An arginine at the start of a helix, held between acidic side chains from both antibody chains, marks this site on a phage-associated protein of the BcepMu gp16 family from Gammaproteobacteria. All structures and outcomes here are computed, with no affinity measurements behind them.

Target: MNKRQIQARLIERGSNFRQFALGAGYEPRTVTQAVSRWAGKKELPRGRLTYKILRDLSVAIGGEVTPGILGNVE

Starting antibody Fv: VH: EVQLVQSGAEVKKPGESLKISCKGSGYTFTNYDIGWVRQMPGKGLEWMGIIYISTSVTRYSPSFQGQVTISADKSITTAYLQWSSLKASDTAMYYCAREISRDETDGADLWGQGTLVTVSS VL: DIVMTQTPLSSPVTLGQPASISCRSSQSLVNLDGKNMLSWLQQRPGQPPRLLIYEASNRFSGVPDRFSGSGAGTDFTLKISRVEAEDVGVYYCMQNVEGYDTFGGGTKVEIK

Modelled complex:
């Protein structure tokens, strides 16, 4: 899922990257950096903080930012 | 009162299956992730893998990928470590440990008491 | 994988004297927030490990102030300012910057 698709899903849910970040306890800049690096990638991030951000973002938007980040169970 | 309580010691034979447990209590289980650590007799600590409790996603270290199964049951706040076919080389102490699931830090701030697994013919 | 190398392997120390343990990582342990994701654990004989230090330098709750951590990036140090009998055990560094952790090989602190 690319950054524009992620942003659109947040907007549909009355949110944005900043609101997501603050609500989830992340720095807004860190969220946007993680999304910029990993949106559209086919592999899971190695970094734990990046993984956690993309996992929580994927839950919030109802779709995987990167394939496999939510596993087989939601 | 915040604790991880592991299942009791096991004495097994090669080829048998085993599932050991780690029950968290006194805290919100889904705010943390659970890792499993092996310590062979007289040896150091080896991180086997972690389960991200909220999503049930597992990450295994390469040495343990395909060797064990890590799982959890959120409804009873319990994580599991499982072998389908034990080997004598699986004889070790096994610890569970929690790590906070968000970026608010703390590596492995709570540990279970350990489960001694002995596998001998 | 991030390889964690500890030195020394064994540190015999006279009671009341300082001890210093080094940990080096094969890669930077700095996360996207700029935090050094390095922990120090203590394992007393016959006990499970316990957390001493997190984020390289922060003492965990209930840890005596004679324990201090320092370092950044790839090089880290745990110091015990005055070793007590209860400090006997094995000390491990651990990275938690990646999706699964890795440990250093351990340093045995013992009274000589």
């Amino acid at each position: 899922m690319n950054k524009r698709q992620i942003q659109a899903r947040l907007i549909e849910r009355g949110s944005n990257f900043r609101q997501f970040a603050l609500g989830a306890g992340y720095e807004p800049r860190t969220v946007t950096q993680a999304v910029s690096r990993w949106a559209g990638k086919k592999e899971l991030p190695r970094g734990r903080l990046t993984y956690k951000i993309l996992r929580d973002l994927s839950v919030a938007i109802g779709g995987e930012v990167t394939p496999g980040i939510l596993g087989n169970v939601e | 009162e915040v604790q991880l309580v592991q299942s009791g010691a096991e004495v097994k034979k090669p080829g048998e299956s085993l599932k050991i447990s780690c029950k968290g209590s006194g805290y919100t289980f889904t705010n943390y992730d659970i890792g499993w650590v092996r310590q062979m007799p007289g040896k150091g600590l080896e991180w086997m893998g972690i389960i991200y409790i909220s999503t049930s996603v597992t990450r295994y270290s390469p040495s343990f990928q395909g060797q064990v199964t890590i799982s959890a049951d959120k409804s009873i706040t319990t994580a599991y470590l499982q072998w389908s076919s034990l080997k004598a080389s699986d004889t070790a102490m096994y610890y569970c440990a929690r790590e906070i699931s968000r970026d608010e830090t703390d590596g492995a701030d709570l540990w279970g008491q350990g489960t001694l697994v002995t596998v001998s013919s | 994988d991030i390889v964690m190398t500890q030195t020394p392997l064994s540190s015999p120390v006279t009671l009341g004297q300082p001890a210093s343990i080094s940990c080096r990582s094969s890669q930077s342990l700095v996360n996207l927030d700029g935090k050094n994701m390095l922990s120090w654990l203590q394992q007393r004989p016959g006990q499970p490990p316990r957390l001493l230090i997190y984020e390289a330098s922060n003492r965990f709750s209930g840890v005596p102030d004679r324990f201090s951590g320092s370092g950044a990036g790839t090089d880290f140090t745990l110091k015990i300012s005055r070793v007590e009998a209860e400090d006997v055990g094995v000390y491990y560094c651990m990275q938690n910057v990646e999706g699964y952790d890795t440990f250093g090989g351990g340093t045995k602190v013992e009274i000589k």

Numbering is sequential along each chain, and residues without a chain label are the target's. That arginine, Arg48, pairs with heavy-chain Glu99 and light-chain Asp101. Each variant is compared with the parent, the best design so far, and its mutations carry forward only if it ranks higher.

Does mutating heavy-chain Thr55 to Val and light-chain Glu98 to Asp retain, exceed or fall short of the parent's binding?

Prediction: It falls far short. The threonine rests against Arg55 and Leu70, and the glutamate forms a salt bridge with Arg46. Losing a hydroxyl or shortening the acid could matter, but no reliable pose emerges.

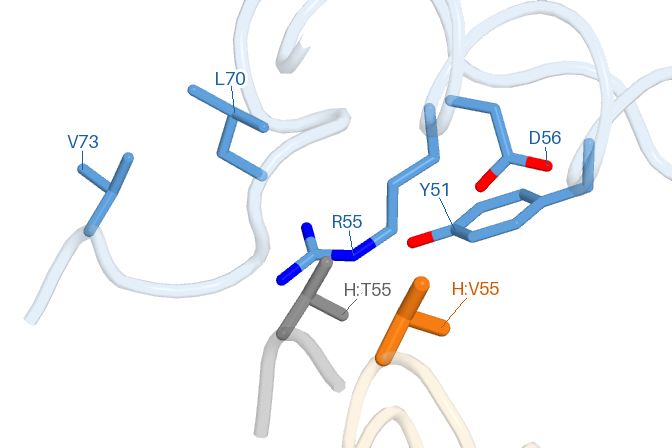
Heavy-chain Thr55 to Val near Arg55 and Leu70, with the old side chain gray, the new orange and target residues blue. The close-ups each come from a single predicted structure, whose polar contacts are dashed; the description keeps to bonds found in a majority of the models.

Do heavy-chain Arg102 to Ser and light-chain Tyr100 to Pro sacrifice binding strength?

Prediction: Yes, severely. Serine may be too short to replace the arginine's hydrogen bond to the Ala24 backbone, while the tyrosine only grazes Arg48. The variant cannot be placed with confidence, leaving the cause open.

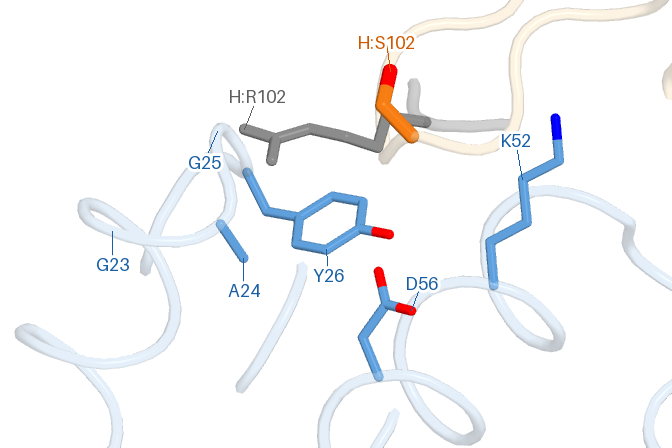
Heavy-chain Arg102 to Ser, overlaid on the parent's pose near Ala24 and Asp56.

Does light-chain Asn96 to Thr compromise binding relative to the parent?

Prediction: No, it roughly matches it. Both small polar side chains merely brush Arg48, so little seems to be at stake.

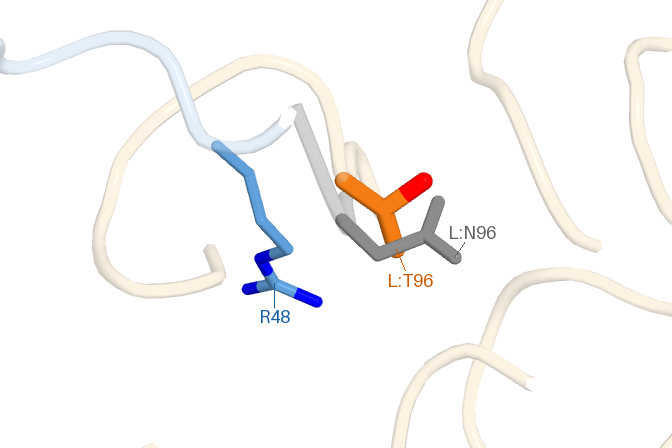
Light-chain Asn96 to Thr beside Arg48.

Would light-chain Gly99 to Ile make a stronger or weaker binder?

Prediction: Stronger, and this becomes the parent. The backbone hydrogen bond to Arg46 survives, and the new side chain lies against Arg48 and Tyr51, probably filling space that glycine leaves empty.

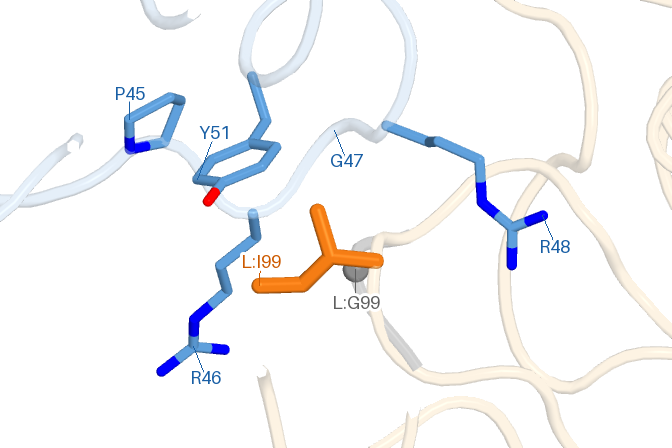
Light-chain Gly99 to Ile near Arg46, Arg48 and Tyr51.

With heavy-chain Asp106 to Tyr and light-chain Asp101 to Ile, does binding match, exceed or fall short of the parent's?

Prediction: It about matches. The heavy-chain position makes no lasting contact either way. Isoleucine replaces the Arg48 salt bridge with packing, and new bridges from heavy-chain Asp33 to Arg55 and heavy-chain Glu99 to Lys52 may compensate.

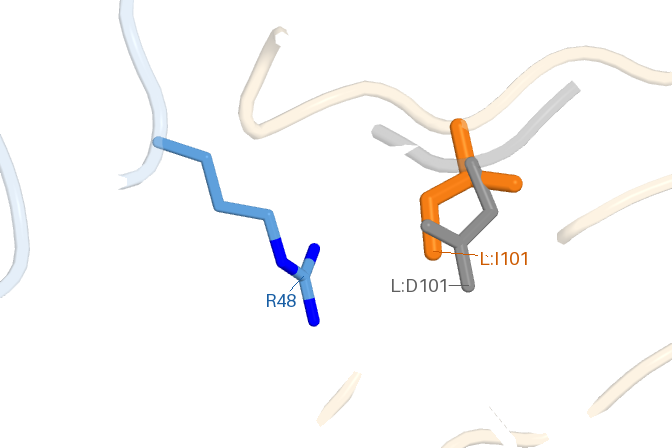
Light-chain Asp101 to Ile beside Arg48.

Do heavy-chain Tyr52 to Phe and light-chain Asp33 to Gln cost binding strength?

Prediction: No, strength is roughly preserved. Phenylalanine leaves Arg55 but still meets Tyr51, suggesting that the ring matters more than the hydroxyl. Glutamine gives up a hydrogen bond to Thr30, keeps touching Leu49 and reaches Glu27.

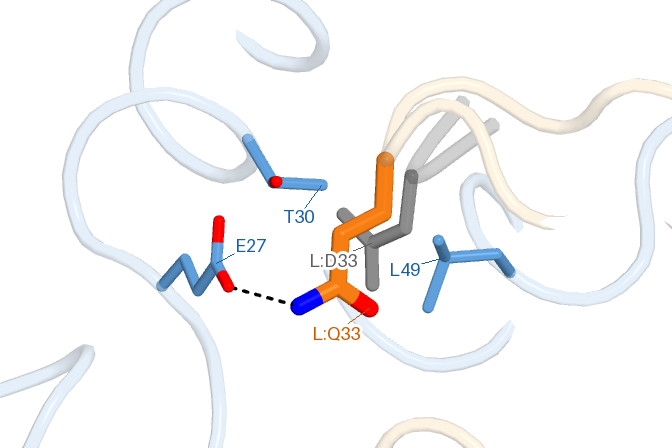
Light-chain Asp33 to Gln near Glu27, Thr30 and Leu49.

Do heavy-chain Ile100 to Pro and light-chain Tyr100 to Pro compromise binding?

Prediction: No, they improve it, and both carry forward. The heavy-chain proline keeps the backbone hydrogen bond to Lys52, and the light-chain position skims Arg46 instead of Arg48. Heavy-chain Asp33 gains a salt bridge with Arg55. Proline may steady these loops, though neither mutation can be credited alone.

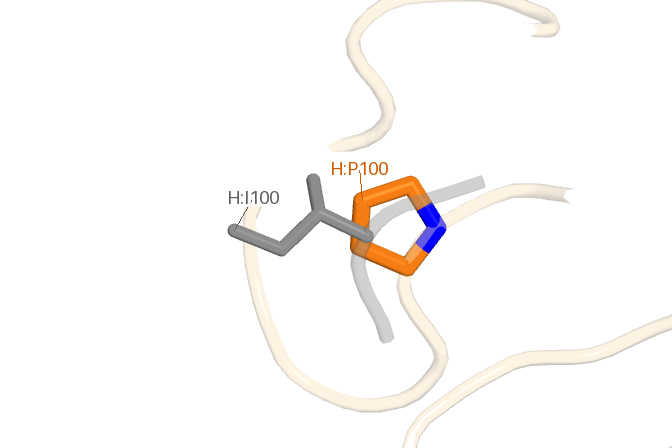
Heavy-chain Ile100 to Pro, with no target residue close enough to draw.

Would you call the heavy-chain Tyr52 to Glu variant a stronger or weaker binder?

Prediction: Much weaker. Packing against Tyr51 gives way to a salt bridge with Arg55, which loses its pairing with heavy-chain Asp33. Charge appears a poor substitute for the ring that phenylalanine preserves.

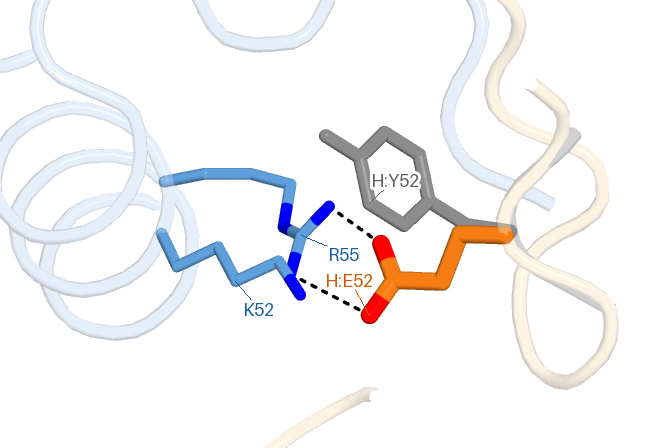
Heavy-chain Tyr52 to Glu near Lys52 and Arg55, with the parent overlaid on the new pose.

Does heavy-chain Asp33 to Trp retain, exceed or fall short of the parent's binding?

Prediction: It falls short. Tryptophan presses against Arg48, Tyr51 and Lys52 but forfeits the Arg55 salt bridge. A small acid seems better suited to this basic patch.

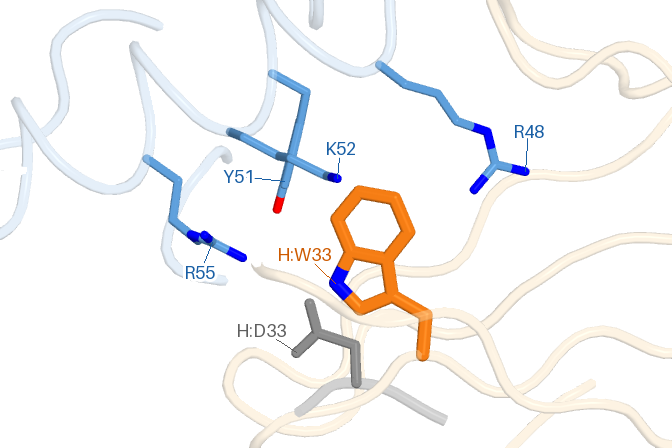
Heavy-chain Asp33 to Trp among Arg48, Tyr51, Lys52 and Arg55.

Do heavy-chain Asp33 to Thr, light-chain Leu32 to Arg and light-chain Asp101 to Asn sacrifice binding strength?

Prediction: Yes, heavily. The acids pairing with Arg55 and Arg48 disappear, and the leucine touching Thr30 becomes a positive residue. This plausibly suits a basic surface poorly, but there is no dependable pose to check.

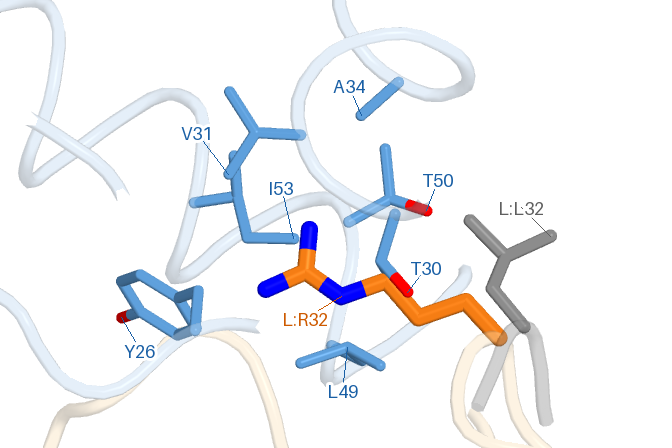
Light-chain Leu32 to Arg, overlaid on the parent's pose near Thr30 and Leu49.

Is binding compromised by heavy-chain Thr55 to Trp, heavy-chain Ser101 to Asp and light-chain Asp33 to Trp?

Prediction: Yes, badly. Both heavy-chain positions leave Arg55, the tryptophan for Tyr51 and Lys52, the aspartate for Arg48. The light-chain tryptophan keeps Leu49 but loses the Thr30 hydrogen bond. The antibody shifts, perhaps to accommodate the bulk.

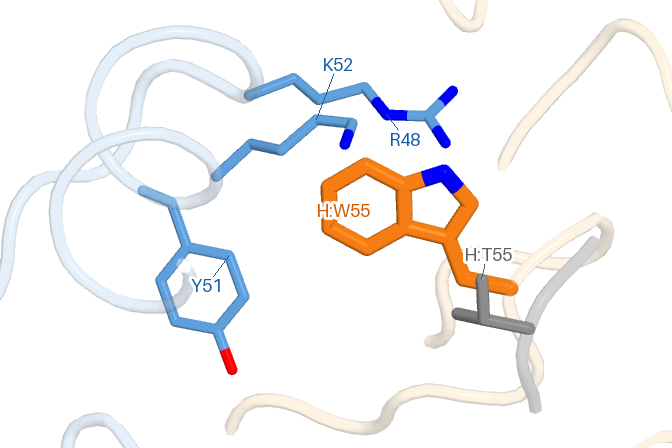
Heavy-chain Thr55 to Trp near Tyr51 and Lys52, with the parent overlaid on the new pose.

Would the heavy-chain mutations Tyr52 to Glu, Ser101 to Thr and Ala108 to Val give a stronger or weaker binder?

Prediction: Weaker. Glutamate pairs with Lys52 and Arg55 but again abandons Tyr51, the likeliest cause. Threonine bonds through its backbone to Lys52 instead of Arg55, and neither alanine nor valine makes steady contact.

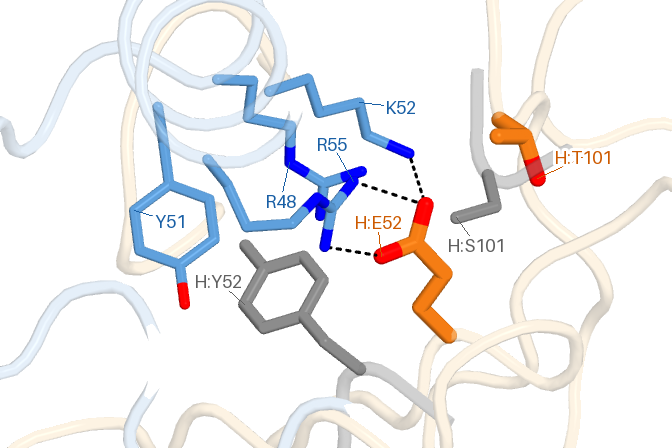
Heavy-chain Tyr52 to Glu and heavy-chain Ser101 to Thr near Tyr51, Lys52 and Arg55.

With light-chain Leu32 to Asp and light-chain Asp33 to Phe, does binding match, exceed or fall short of the parent's?

Prediction: It falls far short. The new aspartate leaves Thr30 for Arg37, Trp38 and Thr50, while phenylalanine trades the Thr30 hydrogen bond for broader packing. The antibody moves and light-chain Val97 loses its backbone bond to Arg48, which may outweigh those gains.

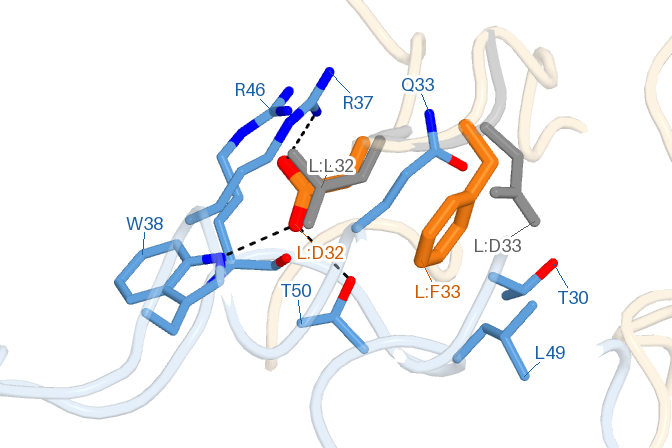
Light-chain Leu32 to Asp and light-chain Asp33 to Phe near Thr30, Arg37 and Leu49, with the parent overlaid on the new pose.

Do heavy-chain Ser101 to Thr, heavy-chain Asp103 to Gly and light-chain Ile99 to Leu sacrifice binding strength?

Prediction: No, strength improves, and this becomes the parent. Threonine keeps the hydrogen bonds to Arg55, and leucine keeps the Arg46 backbone bonds and Arg48 packing. Glycine adds a backbone bond to Lys52 where aspartate has no stable contact, and heavy-chain Thr105 settles against Arg48. The loop may fit more closely, but no mutation is isolated.

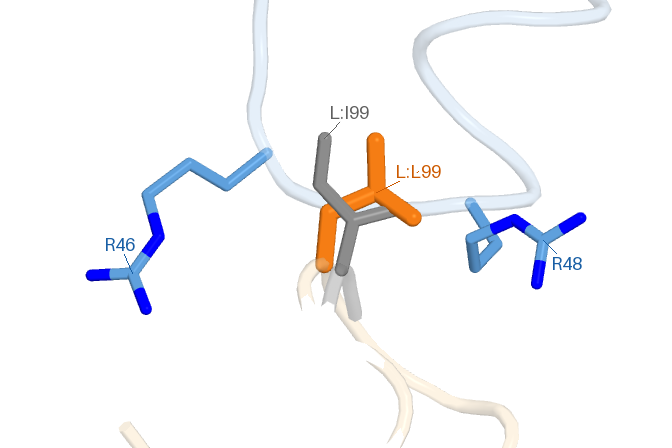
Light-chain Ile99 to Leu beside Arg46 and Arg48.

Do heavy-chain Ile50 to Glu and heavy-chain Arg102 to Leu compromise binding?

Prediction: Yes, greatly. Glutamate turns a glancing contact with Arg48 into a salt bridge, but leucine cannot replace the arginine's bridge to Asp56, and heavy-chain Tyr52 slips off Tyr51. Those losses may dominate.

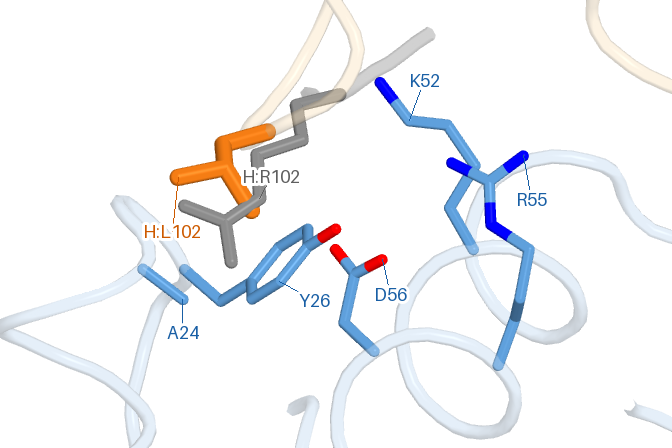
Heavy-chain Arg102 to Leu near Ala24, Tyr26 and Asp56.

Would the heavy-chain mutations Arg102 to Tyr, Gly103 to Trp and Glu104 to Tyr make binding stronger or weaker?

Prediction: Weaker. The first tyrosine bonds through its backbone to Lys52, tryptophan reaches Gly25 and Tyr26, and the second tyrosine stays peripheral. This apparently fails to repay the lost salt bridges to Asp56 and, from heavy-chain Asp33, to Arg55.

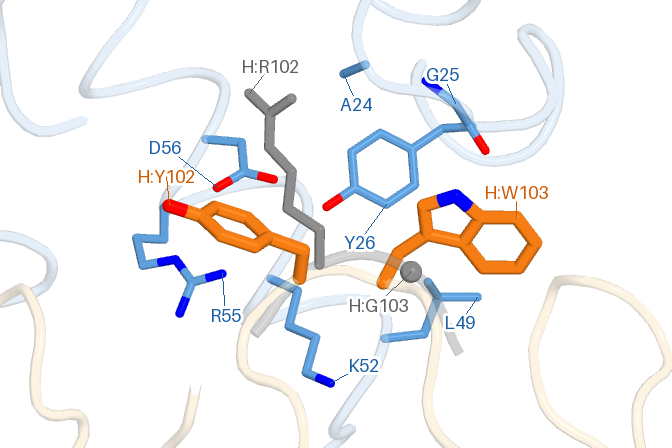
Heavy-chain Gly103 to Trp and heavy-chain Arg102 to Tyr near Gly25, Tyr26 and Lys52.

Does combining heavy-chain Val57 to Gln, heavy-chain Thr101 to Gln and light-chain Pro100 to Gln retain, exceed or fall short of the parent's binding?

Prediction: It falls far short. Valine's packing against Leu70 gives way to hydrogen bonds with Tyr51 and the backbone around Ile69. Threonine's bonds to Arg55 vanish, and the light-chain position remains marginal. Long, flexible side chains may fit less snugly, though their effects cannot be separated.

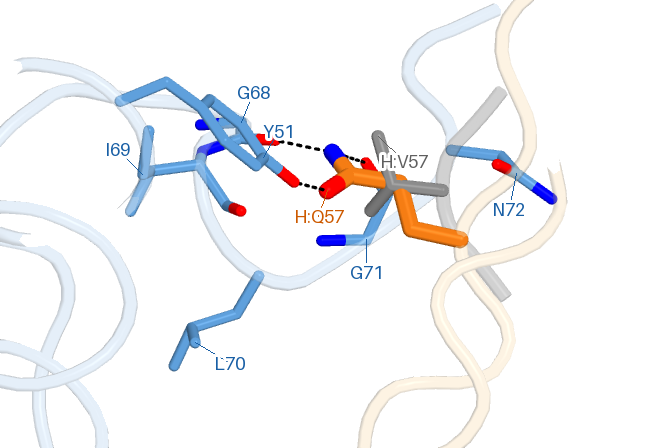
Heavy-chain Val57 to Gln near Tyr51 and the loop from Gly68 to Asn72.

The best design, predicted to bind far better than the start, carries heavy-chain Pro100, Thr101 and Gly103 with light-chain Leu99 and Pro100: VH: EVQLVQSGAEVKKPGESLKISCKGSGYTFTNYDIGWVRQMPGKGLEWMGIIYISTSVTRYSPSFQGQVTISADKSITTAYLQWSSLKASDTAMYYCAREPTRGETDGADLWGQGTLVTVSS VL: DIVMTQTPLSSPVTLGQPASISCRSSQSLVNLDGKNMLSWLQQRPGQPPRLLIYEASNRFSGVPDRFSGSGAGTDFTLKISRVEAEDVGVYYCMQNVELPDTFGGGTKVEIK

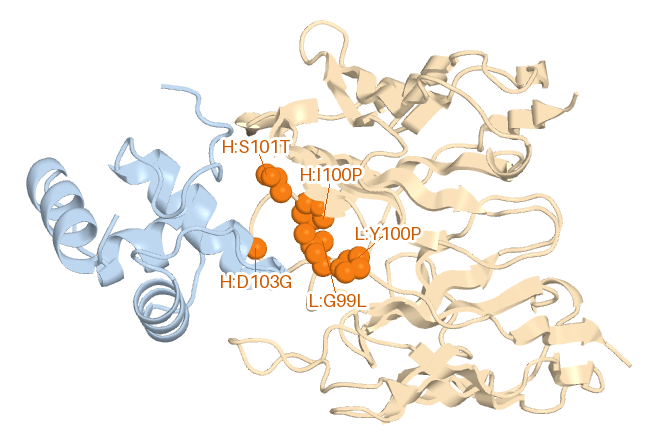
The final complex, with the target pale blue, the antibody pale orange and side chains that differ from the start as orange spheres.

The predictions favor acids facing the target's arginines: light-chain Glu98 at Arg46, heavy-chain Asp33 at Arg55, and heavy-chain Glu99 with the apparently more replaceable light-chain Asp101 at Arg48. Heavy-chain Arg102 supplies the opposite charge for Asp56. They also favor an aromatic ring at heavy-chain position 52 against Tyr51, and a branched hydrophobic side chain at light-chain position 99 against Arg48. Compact residues at heavy-chain positions 100, 101 and 103 appear to suit backbone bonding to Lys52 and Arg55.

They disfavor trading that ring for an acid, or heavy-chain Asp33 for a bulky aromatic. Combined mutations also caution, less directly, against removing heavy-chain Arg102 or replacing the modest packing residues heavy-chain Thr55, heavy-chain Val57 and light-chain Leu32. Extra contacts seem to help most when the existing pose stays intact.